Side-chain swaps in a nanobody against a molybdopterin converting factor

The target, a Sphingomonadales molybdopterin converting factor or one domain of it: MPRRTWHPSEVELNQSLNVELCGKLADSYGGSVTLDISPSGLPVRELFEAVSSAYPLLAPILAGGRIRACVNETIVPDDAIIRQGDTAALFPPVSGG

The starting binder, a 119-residue nanobody: QVQLQESGGGLVQAGGSLRLSCAASGYISSSDDFAWYRQAPGKEREFVAAIGGRDRETYADSVKGRFTISRDNAKNTVYLQMNSLKPEDTAVYYCAAPPTRRGRVTVYWGQGTQVTVSS

Here is the predicted structure of the unmutated complex.
């Protein structure tokens, strides 16, 4: 694997968002992953699609509609906007499944 | 950059089998994730299967027990073995290479291979 850290910065105005993966979500990729997001932010509904596409071992569990997002320690609706500097986390169902 | 080319699609009777291949070239690692998606006419593209580092596999519920994803790292090729095919499996099947942790910033898609399952 090449050790380049990024593509050239002038094309990459996007920022990295760290997304914490809680519980069994951590099994495949560990307790956090990163996403590139626009400076204007990312709606929560797009968070699930972005994570699923970039980390496809999570796609089935994310598709089930049972995963919740927390932004800045608050459970948020799908139309909430996540911005650079926010803390985002995904939580699986506690039981059932 | 990564280039992906699917092959192995075709027409098959219900209950039959096909094996799809996805040949990958460019900057790839044996620990990279790969996924298969499919899209039927008039429907949204849906996840089918993925293989990750240490050959960890996952599947959509609709294909579990019938489809198997695998890879041959010497050939840089990912496979989808499709058994007990049903008419609802009819779709264009796409191979995908997701972003890596340091180099690949977008998902790369193949051009797709048609699978048609007749009743």
């Amino acid at each position: 694997m090449p050790r380049r850290t990024w593509h050239p910065s002038e094309v990459e105005l996007n920022q990295s968002l760290n997304v914490e993966l809680c519980g069994k979500l951590a099994d495949s990729y560990g307790g956090s992953v990163t996403l590139d997001i626009s400076p204007s932010g990312l709606p929560v509904r797009e968070l699930f699609e972005a994570v699923s596409s970039a980390y496809p071992l999570l796609a089935p569990i994310l598709a089930g509609g049972r995963i919740r997002a927390c932004v800045n320690e608050t459970i948020v609706p799908d139309d909430a906007i996540i911005r650079q500097g926010d803390t985002a986390a995904l939580f699986p169902p506690v039981s059932g499944g | 950059q990564v280039q992906l080319q699917e092959s192995g699609g075709g027409l098959v009777q219900a209950g039959g089998s096909l094996r799809l291949s996805c040949a990958a070239s460019g900057y790839i690692s044996s620990s990279d994730d790969f996924a298969w998606y499919r899209q039927a006419p008039g429907k949204e593209r849906e996840f089918v299967a993925a293989i990750g580092g240490r050959d960890r596999e996952t599947y959509a519920d609709s294909v579990k027990g019938r489809f198997t994803i695998s890879r041959d790292n010497a050939k840089n090729t990912v496979y989808l073995q499709m058994n007990s095919l049903k008419p609802e499996d009819t779709a264009v099947y796409y191979c995908a290479a997701p972003p890596t942790r340091r180099g690949r910033v977008t998902v790369y898609w193949g051009q797709g291979t048609q699978v048609t399952v007749s009743s």

Numbering runs sequentially along each chain, without an antibody scheme. The site centres on a mostly helical stretch of the target, Ser53 to Pro60, beside a loop carrying Tyr29. At the start, binder residues Asp33, Ala35, Phe47, Ala50 and Pro98 gather around the target's Pro56. However plausible, all structures and binding effects here are computed, not measured. Every swap is in the binder, and each variant is compared with the parent, the best design so far.

What does p.Arg56Thr do in CDR2?

Prediction: The variant is a poorer predicted binder. Arginine lies against the target's Asp27 and hydrogen-bonds to its backbone, whereas the shorter threonine rests on target Leu57 in a shifted pose. That exchange alone apparently does not repay what is lost.

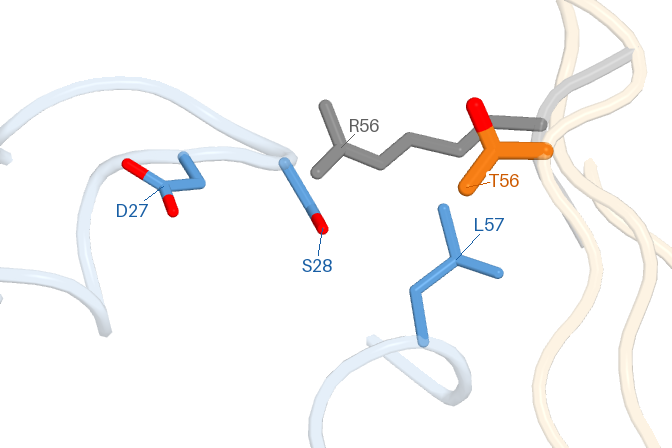
The p.Arg56Thr swap, old side chain gray and new orange, with target Asp27, Ser28 and Leu57 in blue. Only one of the repeated predictions is pictured each time, with dashes for its possible hydrogen bonds; only those that persist from model to model count as bonds in the text.

How does p.Arg101Met + p.Gly103His + p.Val107Ser fare in CDR3?

Prediction: It is predicted to be strongly deleterious, and the binder cannot be placed reliably. Of these residues, only Val107 has a steady contact in the parent, with target Ser53. Serine offers less packing surface, but replacing the flexible glycine could also matter.

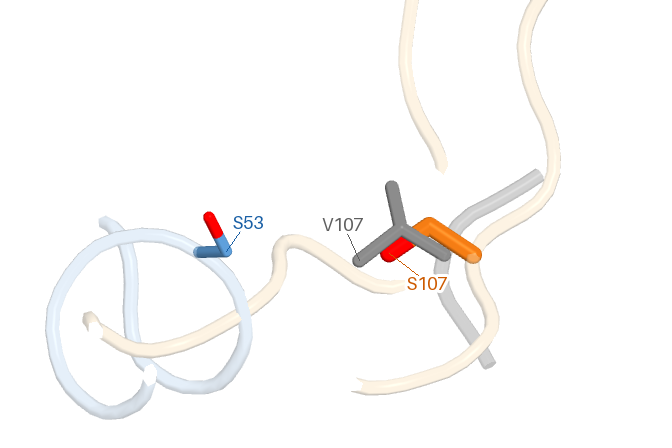
The p.Val107Ser swap near target Ser53, overlaid on the parent's pose.

What follows from removing a charge with p.Glu57Thr?

Prediction: This is a better predicted binder and becomes the parent. Both side chains only graze the target's Leu57, so their contacts do not explain the gain. The pose shifts, and binder Arg56 now hydrogen-bonds to the backbone of target Ser28.

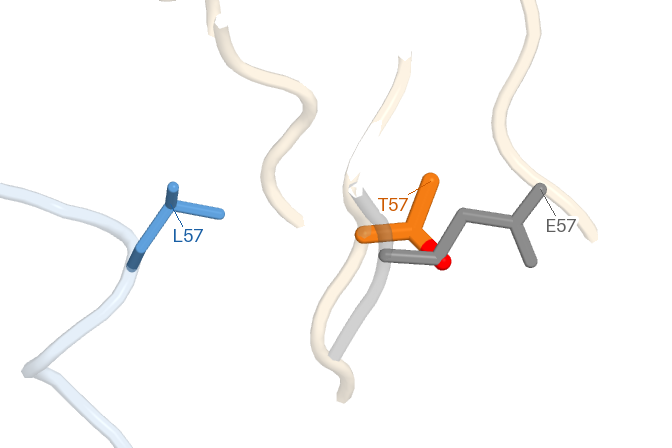
The p.Glu57Thr swap beside target Leu57.

What is the effect of p.Ala50Ile?

Prediction: The swap is predicted to be highly deleterious. Alanine's methyl group sits against the ring of target Pro56, and with isoleucine no dependable pose emerges. The space is probably too tight for a branched side chain.

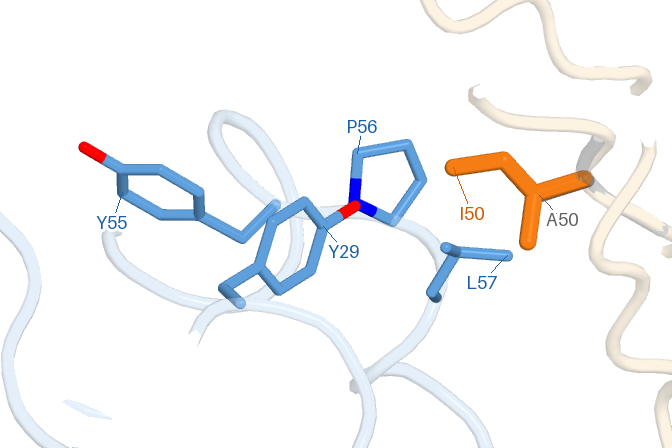
The p.Ala50Ile swap on the parent's pose, with target Tyr29, Tyr55, Pro56 and Leu57.

How does p.Ile51Val + p.Thr58Asn + p.Thr106Leu compare?

Prediction: It is a far poorer predicted binder, despite new contacts. Asn58 keeps threonine's packing against target Leu57 and Pro60 and adds a hydrogen bond to the Leu57 backbone. Leu106 reaches target Thr5, while binder position 51 stays marginal. Binder Ala35, however, comes away from target Pro56, which may outweigh the additions.

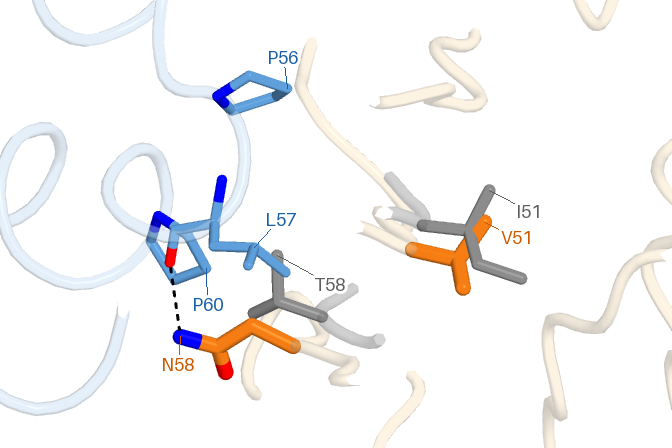
The p.Thr58Asn and p.Ile51Val swaps with target Pro56, Leu57 and Pro60.

What happens with p.Ala50Ile + p.Gly52Phe + p.Arg56Lys?

Prediction: The set is predicted to be strongly deleterious, leaving the pose uncertain. Ile50 is already costly alone. Any further harm from enlarging Gly52, which skims target Leu57, or replacing Arg56 at target Ser28 cannot be separated out.

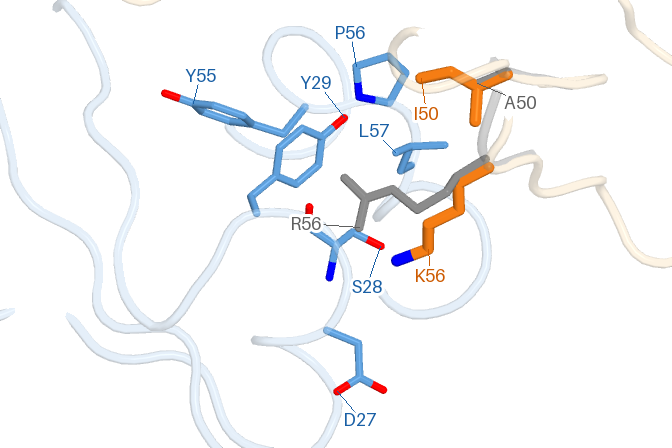
The p.Arg56Lys and p.Ala50Ile swaps on the parent's pose, near target Ser28, Tyr29, Pro56 and Leu57.

What about p.Asp33Gln + p.Ala35Ser + p.Gly52Ala?

Prediction: A much poorer predicted binder results, with no trustworthy placement. In the parent, Asp33 hydrogen-bonds to target Tyr29 and joins Ala35 against target Pro56. Altering length and polarity here plausibly upsets that fit, though no single swap can be blamed.

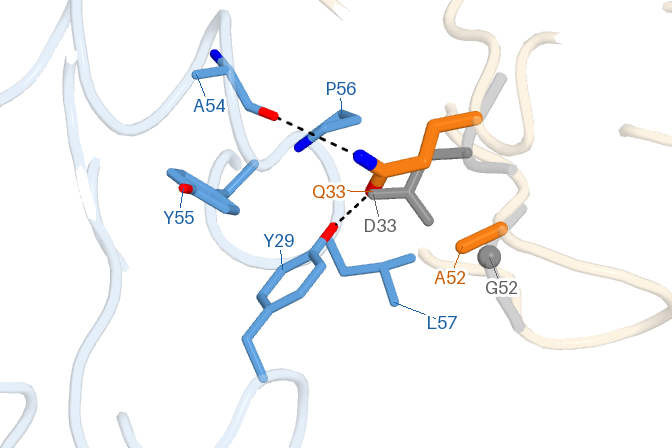
The p.Asp33Gln and p.Gly52Ala swaps with target Tyr29, Pro56 and Leu57.

Where does p.Ala50Tyr + p.Arg101His + p.Val107Gln rank?

Prediction: It is predicted to be severely deleterious and has no reliable pose. Tyrosine probably crowds target Pro56, as isoleucine seems to, though replacing the valine at target Ser53 may contribute.

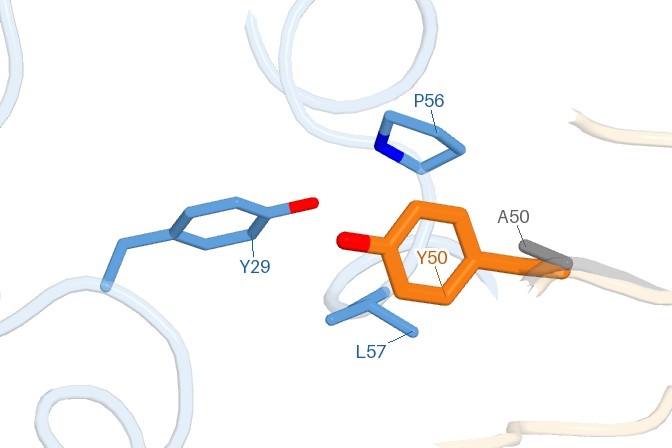
The p.Ala50Tyr swap on the parent's pose, with target Tyr29, Pro56 and Leu57.

What comes of p.Ala35Ile + p.Arg56Pro + p.Thr106Ser?

Prediction: This is a far poorer predicted binder, whose position is unresolved. Isoleucine adds bulk where Ala35 meets target Pro56, while proline restricts CDR2 and cannot supply arginine's hydrogen bond to target Ser28. Either could be responsible.

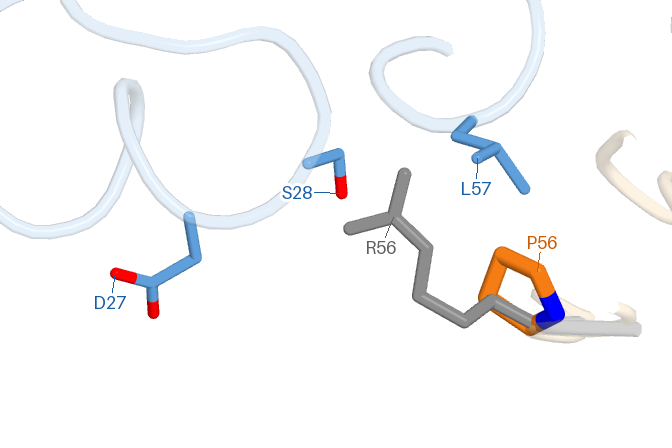
The p.Arg56Pro swap on the parent's pose, beside target Asp27, Ser28 and Leu57.

What does p.Thr58Leu + p.Pro98Ser + p.Pro99Val do?

Prediction: The combination is predicted to be neutral, so the parent stays. Leu58 keeps the contacts with target Leu57 and Pro60. In a shifted pose, Ser98 trades proline's contact with target Pro56 for hydrogen bonds to the backbone of target Ser53 and Ala54, and position 99 lets go of that alanine. Binder Arg104 gains a salt bridge to target Asp36, and binder Val105 meets target Ala54 and Tyr55. Gains and losses appear to cancel.

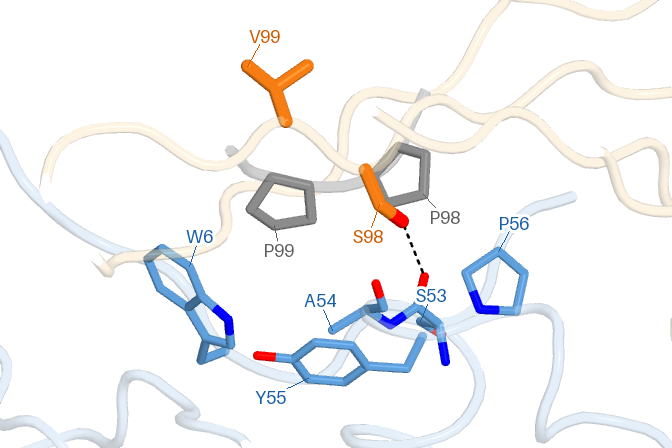
The p.Pro98Ser and p.Pro99Val swaps with target Trp6 and Ser53 to Pro56.

And p.Thr58Leu by itself?

Prediction: Alone, it is predicted to be strongly deleterious. Threonine's fit against target Leu57 and Pro60 gives way to an uncertain pose. The CDR3 swaps in the previous variant therefore seem to compensate for leucine, perhaps by letting the binder sit differently.

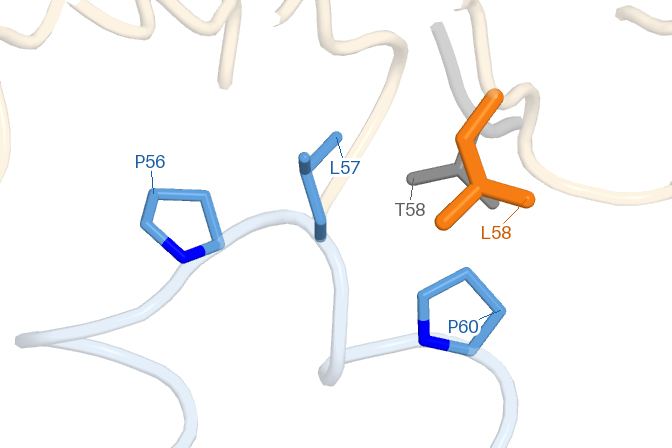
The p.Thr58Leu swap with target Pro56, Leu57 and Pro60.

How does a smaller residue fare in p.Ala50Gly?

Prediction: It gives a much poorer predicted binder that cannot be placed with confidence. Glycine removes the methyl touching target Pro56 and loosens the backbone. With larger residues also disfavored, alanine looks like a close match for this space.

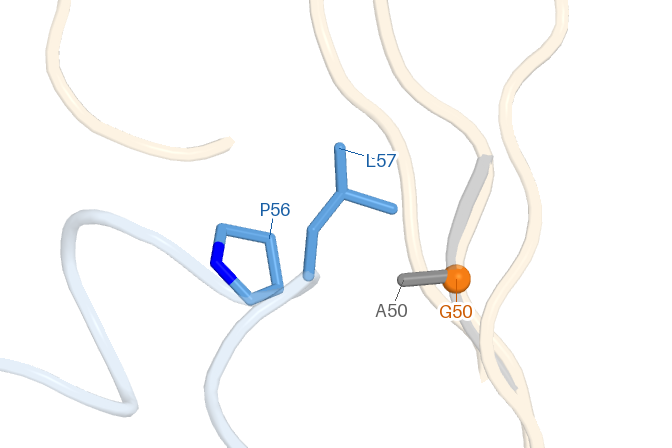
The p.Ala50Gly swap on the parent's pose, near target Pro56 and Leu57.

What is the result of p.Thr58Leu + p.Pro98Phe + p.Pro99Thr?

Prediction: These swaps are predicted to be deleterious. The binder adopts a different pose, with Phe98 against target Leu13 and Pro39, Leu58 just brushing that proline, and Thr99 without a steady partner. This patch seems an inadequate substitute for the helical one.

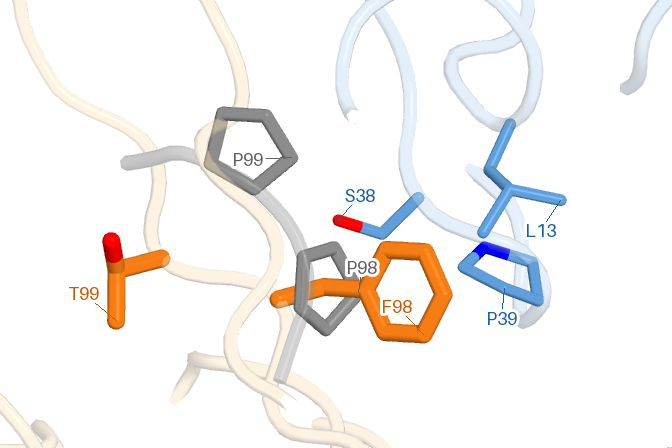
The p.Pro98Phe and p.Pro99Thr swaps near target Leu13, Ser38 and Pro39, with the parent laid onto the variant's pose.

How does p.Arg56Val + p.Thr58Val + p.Pro98Ser compare?

Prediction: The set is predicted to be beneficial, and all three swaps carry forward. Val56 gives up target Ser28 but keeps nonpolar contact with target Leu57, and Val58 packs where threonine does. Ser98 leaves target Pro56 and hydrogen-bonds to the backbone of target Ser53. As the pose shifts, binder Arg104 pairs with target Asp36, and binder Val105 and Val107 settle on target Ala54. Both Ser98 variants show this salt bridge, suggesting that serine lets CDR3 rearrange, though neither isolates it.

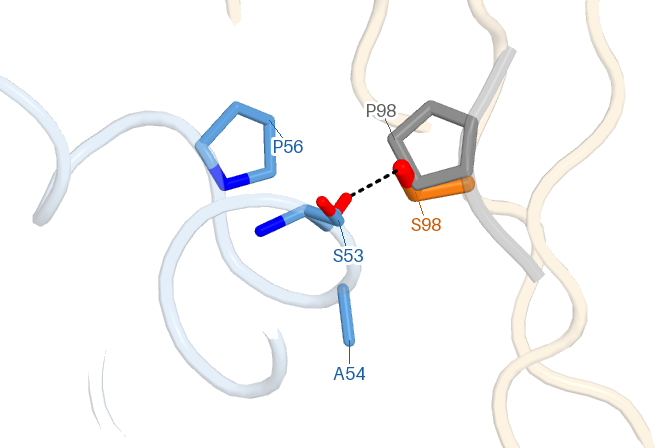
The p.Pro98Ser swap with target Ser53, Ala54 and Pro56.

What follows from p.Val58Thr + p.Tyr59Phe + p.Pro99Val?

Prediction: A better predicted binder emerges and becomes the parent. The restored Thr58 still lies against target Leu57 and Pro60, binder position 59 still only grazes that proline, and position 99 has no lasting contact before or after. Binder Phe47 regains target Pro56, which may help, but the swapped residues' own contacts leave the gain unexplained.

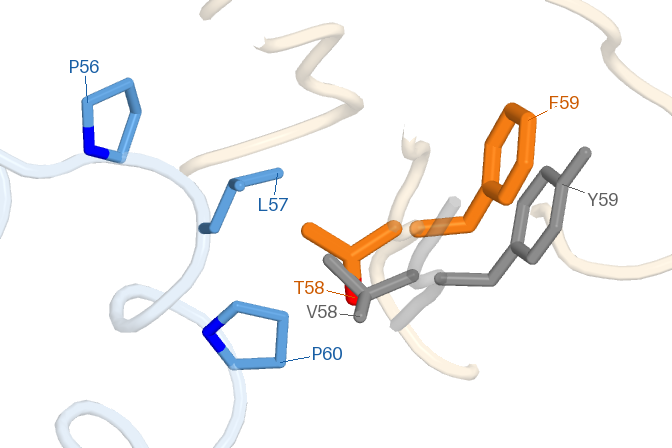
The p.Val58Thr and p.Tyr59Phe swaps with target Pro56, Leu57 and Pro60.

What does a longer side chain do in p.Thr57Met?

Prediction: It is predicted to be neutral and is not kept. Methionine, like threonine, hardly reaches target Leu57, so its extra nonpolar surface probably goes unused.

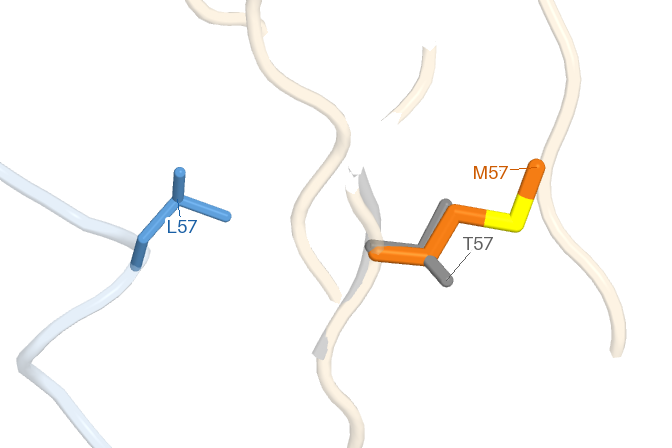
The p.Thr57Met swap beside target Leu57.

What about p.Ala35Gly + p.Gly52Ala + p.Val105Thr?

Prediction: The variant is a far poorer predicted binder. Thr105 retains target Ala54 and Tyr55, Ala52 rests on target Leu57, and binder Tyr37 and Trp109 reach target Ser53. Yet binder positions 35 and 47 both lose target Pro56, and binder Asp33 parts from target Tyr29. The added contacts apparently cannot replace these central ones.

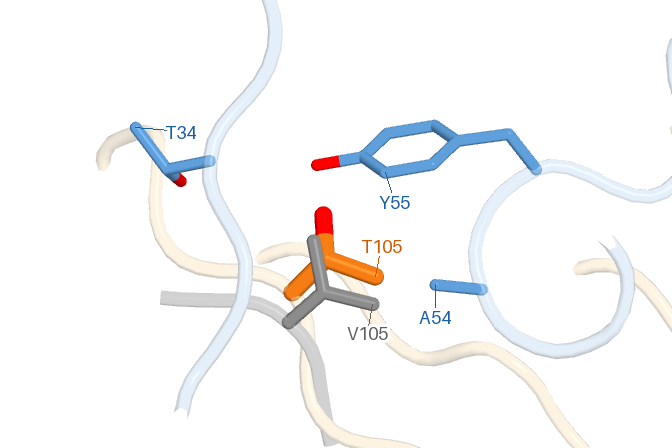
The p.Val105Thr swap with target Thr34, Ala54 and Tyr55.

What is the effect of p.Ala35Leu?

Prediction: Leucine is predicted to be highly deleterious, with no convincing pose. Ala35 already touches target Pro56, so three more carbons probably hold the surfaces apart.

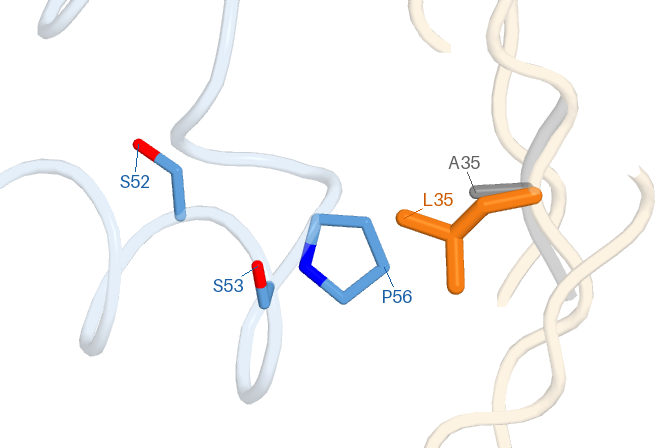
The p.Ala35Leu swap on the parent's pose, near target Ser52, Ser53 and Pro56.

How does p.Gly52Leu + p.Thr58Tyr + p.Ser98Ala fare?

Prediction: It is a much poorer predicted binder, and its placement is uncertain. Leucine and tyrosine add bulk near target Leu57, while alanine lacks serine's hydroxyl for bonding to the backbone of target Ser53 and Ala54. Crowding, lost hydrogen bonds or both may be at work.

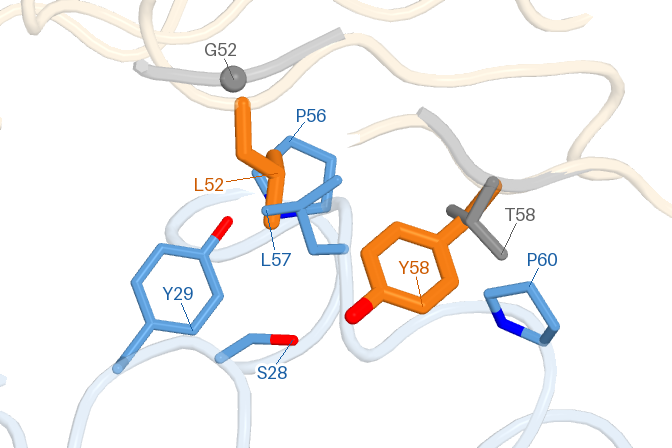
The p.Thr58Tyr and p.Gly52Leu swaps on the parent's pose, with target Tyr29, Pro56, Leu57 and Pro60.

The best design overall is p.Arg56Val + p.Glu57Thr + p.Tyr59Phe + p.Pro98Ser + p.Pro99Val, a far better predicted binder than the start, with a confidently modelled interface.

Its sequence: QVQLQESGGGLVQAGGSLRLSCAASGYISSSDDFAWYRQAPGKEREFVAAIGGRDVTTFADSVKGRFTISRDNAKNTVYLQMNSLKPEDTAVYYCAASVTRRGRVTVYWGQGTQVTVSS

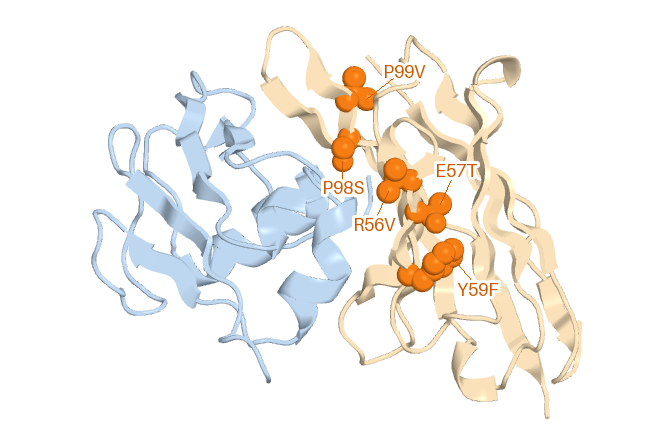
The whole complex, target pale blue and binder pale orange, with side chains that differ from the start as orange spheres.

What does this target want from a binder? The predictions favor a close fit around the target's Pro56, built from alanines at binder positions 35 and 50, the aromatic Phe47, and Asp33, which also hydrogen-bonds to target Tyr29. Next to this, compact Val56 and Thr58 on the binder cover the target's nonpolar Leu57 and Pro60. At binder position 57, uncharged threonine or methionine is preferred to glutamate.

In CDR3, the favored arrangement has a small hydrogen-bonding residue, Ser98, facing the backbone of target Ser53 and Ala54, a positive Arg104 opposite target Asp36, and valines 105 and 107 over target Ser53 to Tyr55. Binder Val56, Phe59, Ser98 and Val99 are supported only in combinations.

The predictions argue most clearly against resizing the binder's Ala50 in either direction or enlarging Ala35, and every combination replacing Ala35 also fares badly. Larger residues at binder position 58 are best avoided unless other swaps compensate. Gly52 is safest left alone, although that evidence comes only from combined swaps.